Side-chain swaps in a minibinder against GrpE

The target is the bacterial protein GrpE: MKKDKIKNKEIVAELKGQLARALADYDNLRKRTEEERQALYKYSSQRIIARFLPLFDMFEAAQNHINDSGLAIAIKECRDLLKEEGVNEIQAGEGEQFDENTQDVVEVVEGGQKGKIKEVVLKGYKYSDGYIIRHAKVKVYGGLTEKQKDENIKKEEKNNG

The starting minibinder: NFAERIFRALERAARRGGDSDAFRAFVRAFRRYDDDDGDPDSEEAFDQFFEALRMFAKFLLSQ

Modelled complex:
């Protein structure tokens, strides 16, 4: 009788251990499966969104010219849809410092304050987690060239003379 | 899917605005395309949708 109780306790303990391992394995598999599913969704949406953005740029450019109330509503709804997908516009504006991590230079304009944005030519977009879908394209100031600096020095020398 | 959501946004805006025959013509073309193709996951159908959208955008820019 004591020997049978002890053996039954050992069997129950072994079965509880097997169950605990199985539940842990199941939970780990469930978590990994969900992570893989979310990654596949993100890749699919990313490809679609990257192809949509150039067209969205064209709609916004057309609206600047047409100024149609129906198109304005459509643009707003498309912008809201992008936000729902976790896509945000990259911060870039006139007078701000150029940021090479999120922006590409398409033109350097002489004069101004070197490294400041003159104009945003094309909006950039990124996911909320920081993954960049498309860099913003900007024109930046280059400051005075060495030739311009030399000409200014010559002007000052003439004025002193 | 994302493409259908874009279409629904453009369609809803056209119904509310009602101001552009060209915009409504685009919406009608997209609906015809979507009705004729039962496989929205097809690479070819997806490419055709974006090409139609591109041609409409180019038309708007030319106005």
């Amino acid at each position: 009788m004591k020997k049978d109780k002890i053996k039954n306790k050992e069997i129950v303990a072994e079965l509880k251990g097997q169950l605990a391992r199985a539940l842990a394995d199941y939970d780990n598999l469930r978590k990994r499966t969900e992570e893989e599913r979310q990654a596949l969704y993100k890749y699919s949406s990313q490809r679609i969104i990257a192809r949509f953005l150039p067209l969205f740029d064209m709609f916004e450019a057309a609206q600047n010219h047409i100024n149609d109330s129906g198109l304005a509503i459509a643009i707003k709804e498309c912008r809201d849809l992008l936000k729902e997908e976790g896509v945000n516009e990259i911060q870039a504006g006139e007078g701000e410092q150029f940021d090479e991590n999120t922006q590409d230079v398409v033109e350097v304009v002489e004069g101004g304050q070197k490294g400041k944005i003159k104009e945003v030519v094309l909006k950039g977009y990124k996911y909320s987690d920081g993954y960049i879908i498309r860099h913003a394209k900007v024109k930046v100031y280059g400051g005075l060239t060495e030739k311009q600096k030399d000409e200014n020095i010559k002007k000052e020398e003439k004025n002193n003379g | 899917n994302f493409a259908e959501r874009i279409f629904r946004a453009l369609e809803r805006a056209a119904r509310r605005g009602g101001d552009s025959d060209a915009f409504r013509a685009f919406v009608r073309a997209f609906r015809r395309y979507d009705d004729d193709d039962g496989d929205p996951d097809s690479e070819e159908a997806f490419d055709q949708f974006f090409e139609a959208l591109r041609m409409f955008a180019k038309f708007l820019l030319s106005q």

All structures and binding outcomes here were computed rather than measured.

The first design changed the binder's phenylalanine 2 to serine, alanine 13 to methionine, arginine 54 to phenylalanine and phenylalanine 56 to tyrosine. It was predicted to bind far worse, with no reliable placement on the target. Phe2 had filled a greasy patch formed by the target's Ile48, Ile49, Phe52, Leu81 and Leu82. A small, polar serine could hardly cover that, though the other swaps may have contributed.

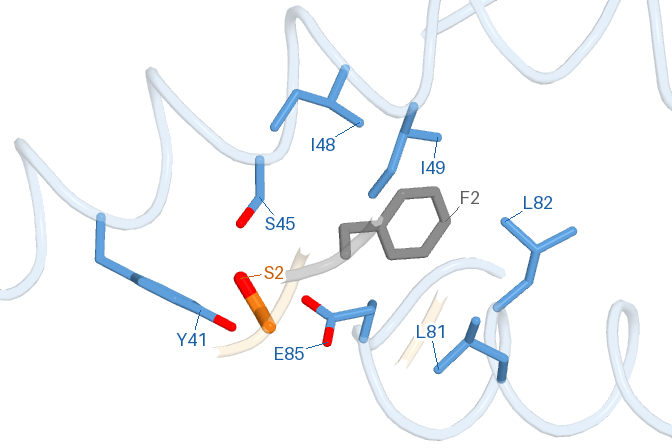
Phenylalanine 2 to serine, overlaid on the earlier pose near target Ile48, Ile49 and Leu81, with the old side chain gray, the new one orange and target residues blue. Throughout, dashed lines are the polar contacts of just the one model drawn; a bond that most other predictions lack is treated as absent in the text.

Swapping phenylalanine 2 to valine, isoleucine 6 to serine, lysine 58 to leucine and leucine 60 to phenylalanine was computed to be very unfavorable, leaving the binding position uncertain. The binder's Phe2 and Ile6 had both rested against target Phe52, so shrinking them together plausibly hollowed out that contact.

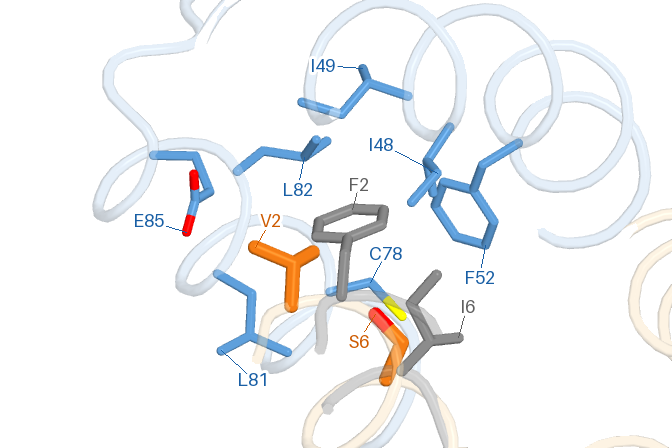
Phenylalanine 2 to valine and isoleucine 6 to serine, near target Ile48, Phe52 and Leu81.

With arginine 5 to valine, phenylalanine 23 to histidine, arginine 54 to glutamate and alanine 57 to methionine, the modelled interaction got much weaker. No dependable complex emerged. Valine could not keep Arg5's salt bridge to target Glu84, and methionine may have crowded the spot where Ala57 met target Met58 and Phe59.

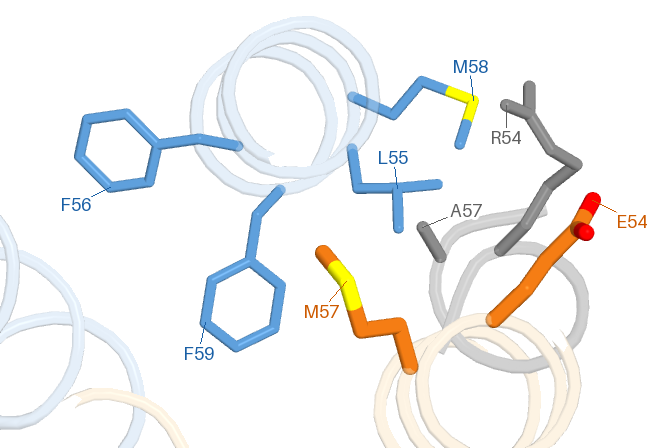
Alanine 57 to methionine and arginine 54 to glutamate, near target Leu55, Met58 and Phe59.

Arginine 16 to histidine, alone, left predicted binding about the same. Both side chains only grazed target Ile73, so there was probably little to lose. The binder's Ala9 and Leu53 slipped away from target Glu77 and Phe52, respectively, at no evident cost.

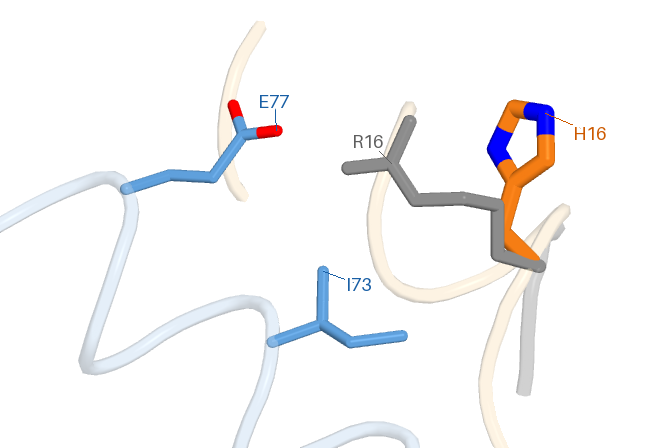
Arginine 16 to histidine, beside target Ile73 and Glu77.

A design combining arginine 5 to lysine, isoleucine 6 to leucine, leucine 10 to phenylalanine and arginine 16 to tyrosine was predicted to bind better and became the best design so far. Leu10 had hardly reached target Ala74 and Cys78, whereas the larger phenylalanine settled against both and extended to Phe59. Lys5 stayed on target Leu81 without the Glu84 salt bridge, Leu6 kept target Phe52, and Tyr16 only brushed target Ile73. Better filling at position 10 is a tempting explanation, but that swap was not tested alone.

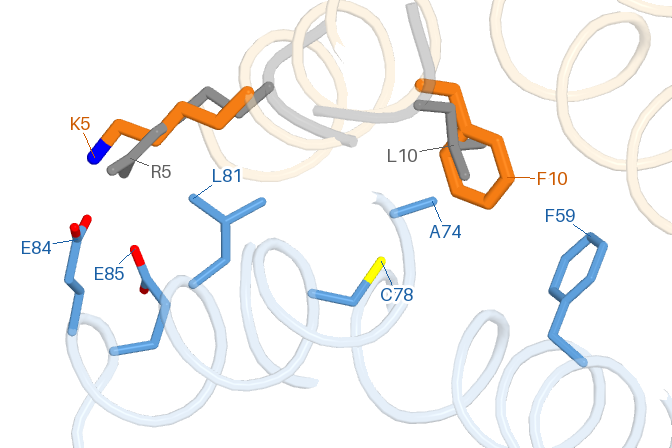
Arginine 5 to lysine and leucine 10 to phenylalanine, with target Phe59, Ala74, Cys78, Leu81 and Glu84.

On that new background, lysine 58 to glutamate was computed to be roughly neutral. Glutamate lay closer against target Met58, and the binder's Leu6 picked up target Leu81. Tolerance of a charge reversal suggested that charge mattered little here. Lysine was kept.

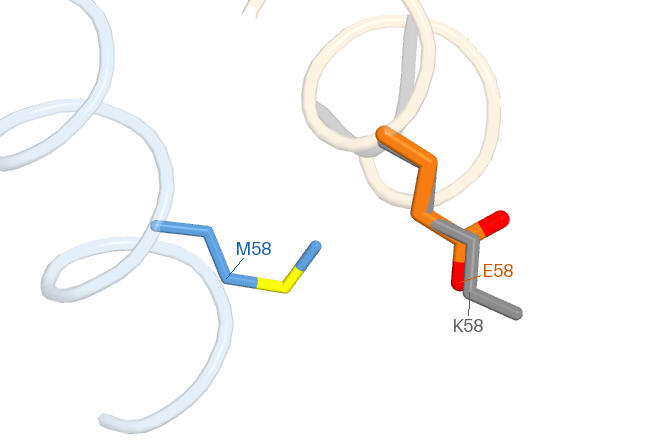
Lysine 58 to glutamate, next to target Met58.

The modelled interaction also held level with alanine 3 to glutamate, which was not carried forward. Glutamate reached target Ile48, where alanine had made no lasting contact, and the binder's Leu6 and Leu60 gained target Leu81 and Ala62, respectively. These additions evidently counted for little.

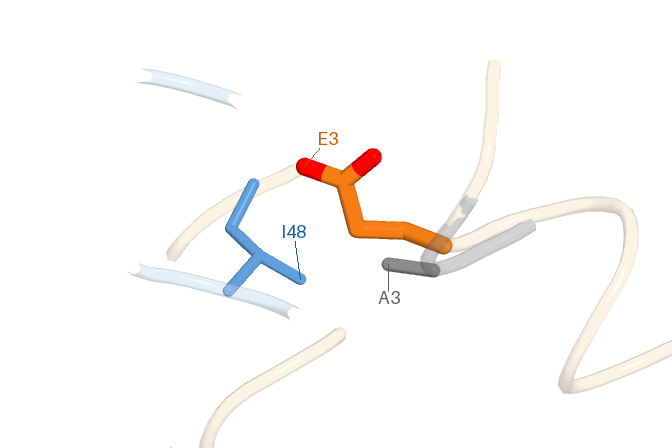
Alanine 3 to glutamate, next to target Ile48.

Leucine 6 to phenylalanine, alanine 9 to arginine, serine 20 to arginine and lysine 58 to tyrosine together gave a design predicted to bind far worse. It could not be placed with any certainty. Leu6 had sat against target Phe52 and Ala9 against target Glu77. Arginine might seem a natural partner for that glutamate, but added bulk at both positions may have forced the helices apart.

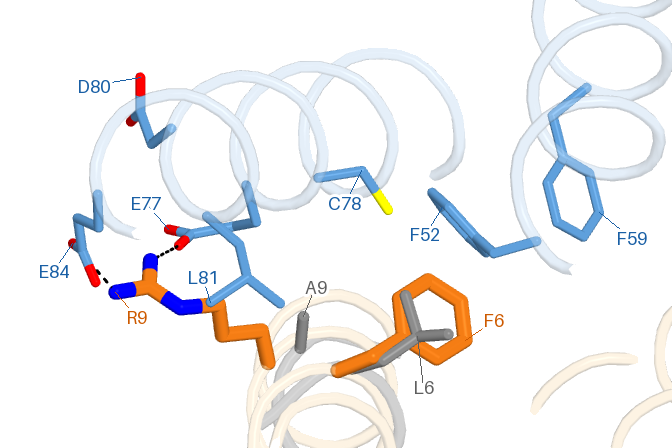
Alanine 9 to arginine and leucine 6 to phenylalanine, near target Phe52, Glu77 and Leu81.

Phenylalanine 56 to leucine made no real difference to predicted binding, so phenylalanine stayed. Either side chain leaned on target Phe59, suggesting that this contact did not need an aromatic ring.

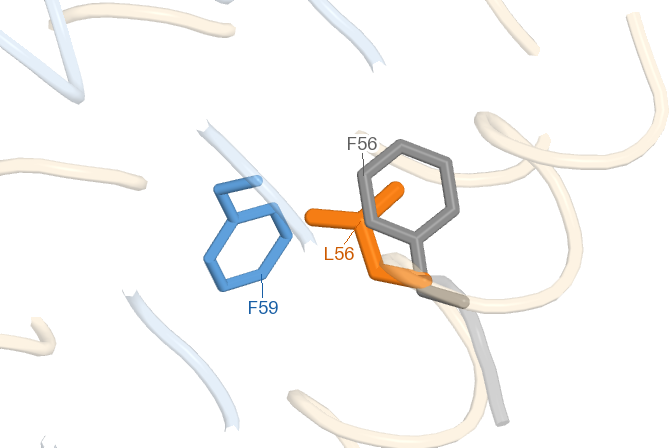
Phenylalanine 56 to leucine, against target Phe59.

With alanine 9 to isoleucine, the modelled interaction got stronger, making this the best design so far. Alanine had touched only target Glu77, while isoleucine also reached Ala74, Cys78 and Leu81. The binder's Tyr16 settled onto target Ile73 as well. The branched, nonpolar side chain probably filled space left open along this target helix.

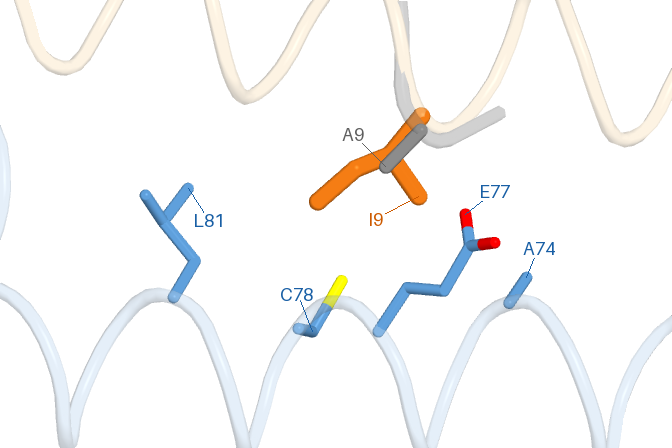
Alanine 9 to isoleucine, among target Ala74, Glu77, Cys78 and Leu81.

Alanine 57 to valine was computed to be unfavorable and was dropped. Valine met the same target residues, Met58 and Phe59, but the binder's Leu61 lost target Met58 and Ala61, and its Tyr16 lost target Ile73. The site was probably already snug, so extra bulk pushed other contacts apart. Valine also suits a helix less well than alanine.

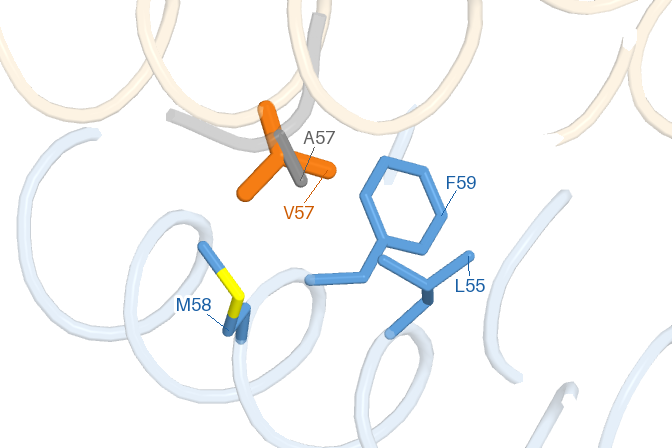
Alanine 57 to valine, with target Leu55, Met58 and Phe59.

Predicted binding fell steeply with lysine 5 to glutamate, isoleucine 9 to leucine, aspartate 19 to glutamine and leucine 61 to tyrosine, and no trustworthy pose remained. In the best design so far, Lys5 formed a salt bridge with target Glu84, which a glutamate would be expected to repel. Asp19 had hydrogen-bonded to the target's Asp68 and Ser69, despite sharing Asp68's charge. Ile9 and Leu61 had both been nestled against the target, so any of these swaps could have hurt.

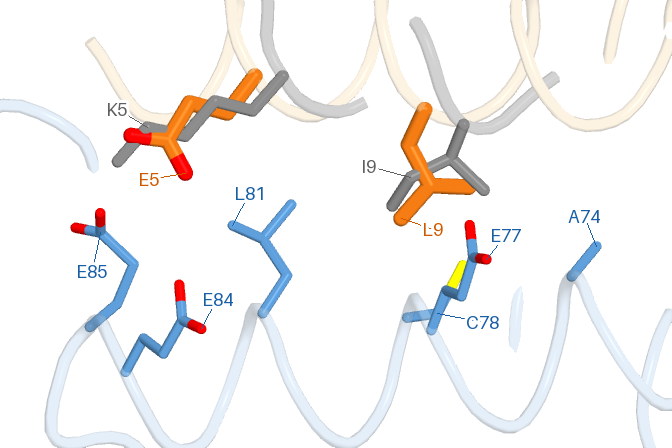
Isoleucine 9 to leucine and lysine 5 to glutamate, near target Cys78, Leu81 and Glu84.

Phenylalanine 50 to leucine was predicted to bind better and took over as the best design so far. Leucine kept target Arg51 and Leu55 but gave up Phe52. The contacts alone did not explain the gain, though a smaller side chain may have let the binder sit more comfortably.

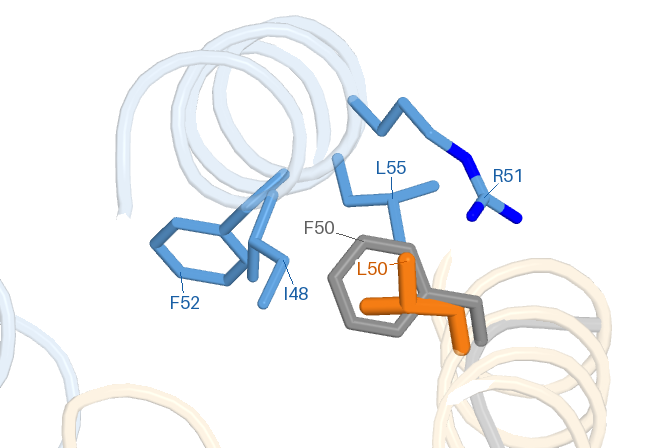
Phenylalanine 50 to leucine, near target Arg51, Phe52 and Leu55.

The combination of arginine 12 to histidine, lysine 58 to valine, leucine 61 to phenylalanine and glutamine 63 to serine was computed to be strongly unfavorable. His12 lost the salt bridge to target Glu77, Val58 scarcely reached target Met58, Phe61 lost target Ala62, and Ser63 lacked Gln63's backbone hydrogen bond to target His65. The binder's Asp19 and Ser20 also lost hydrogen bonds to the target's Asp68–Ser69 stretch. The damage was too scattered to assign to one swap.

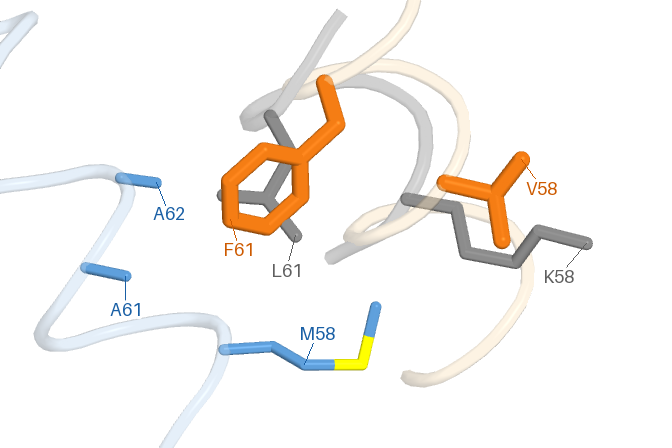
Leucine 61 to phenylalanine and lysine 58 to valine, with target Met58, Ala61 and Ala62.

The modelled interaction got far weaker with phenylalanine 23 to valine, leucine 50 to valine, alanine 57 to lysine and leucine 60 to aspartate. The binder found no convincing position. Phe23 had by then come to cover target Asp68, Gly70 and Leu71, a span probably too wide for valine. The swaps at 57 and 60 also put charges where nonpolar side chains had met target Phe59, which was likely costly.

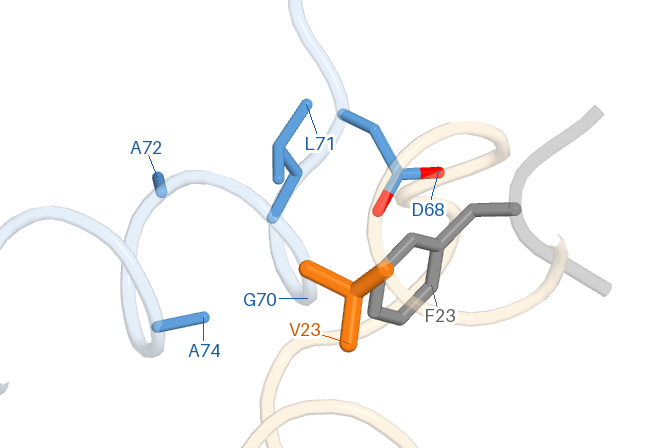
Phenylalanine 23 to valine, overlaid on the earlier pose near target Asp68, Gly70 and Leu71.

Leucine 50 to tryptophan was predicted to bind much worse. Tryptophan regained target Phe52 while keeping Arg51 and Leu55, but the binder's distant Asp19 lost its hydrogen bonds to target Ser69. With leucine ahead of both phenylalanine and tryptophan, the likely reading was that large rings here shifted the whole binder out of its best fit.

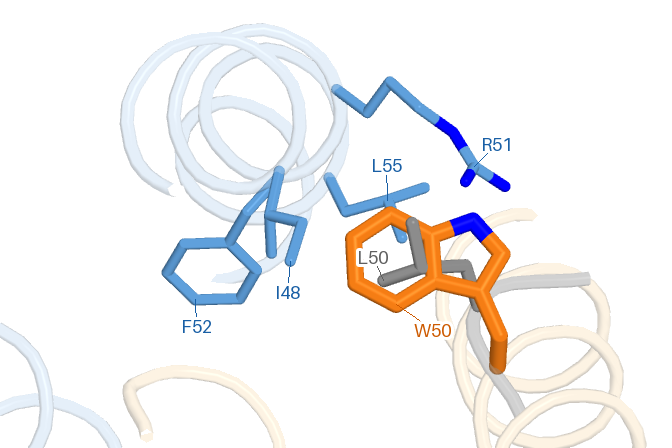
Leucine 50 to tryptophan, near target Arg51, Phe52 and Leu55.

The best design overall carried Lys5, Leu6, Phe10, Tyr16, Ile9 and Leu50. It was predicted to bind far better than the start, with a confidently modelled interface.

Its sequence: NFAEKLFRIFERAARYGGDSDAFRAFVRAFRRYDDDDGDPDSEEAFDQFLEALRMFAKFLLSQ

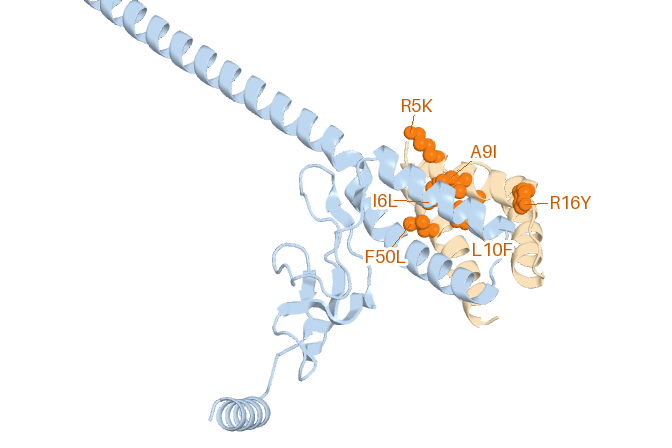
The final complex, with the target pale blue, the binder pale orange and side chains that differ from the start as orange spheres.

The predictions favor a binder that covers GrpE's nonpolar helical surface with well-sized side chains. On the binder's first helix, that means Phe2 on the target's Ile48–Leu82 patch, Leu6 on Phe52, Ile9 between Ala74 and Leu81, and Phe10 against Phe59 and Cys78. On its third helix, they favor leucine over large aromatics at 50, alanine at 57, and nonpolar residues at 53, 56, 60 and 61 facing target Met58, Phe59 and Ala62. Of these, the preferences at 9, 50 and 57 rest on single swaps and are the best supported.

Around that core, the favored model pairs the binder's Lys5, Arg12 and Asp47 with target Glu84, Glu77 and Arg51, respectively. Its Asp19 and Ser20 hydrogen-bond to the target's Asp68–Ser69 stretch, with Phe23 lying alongside. Binder positions 3 and 58 appear more tolerant. The predictions argue against extra bulk at 50 or 57 and, less firmly because those swaps came in groups, against shrinking Phe2 or Phe23, breaking the salt bridges, or placing charges against target Phe59.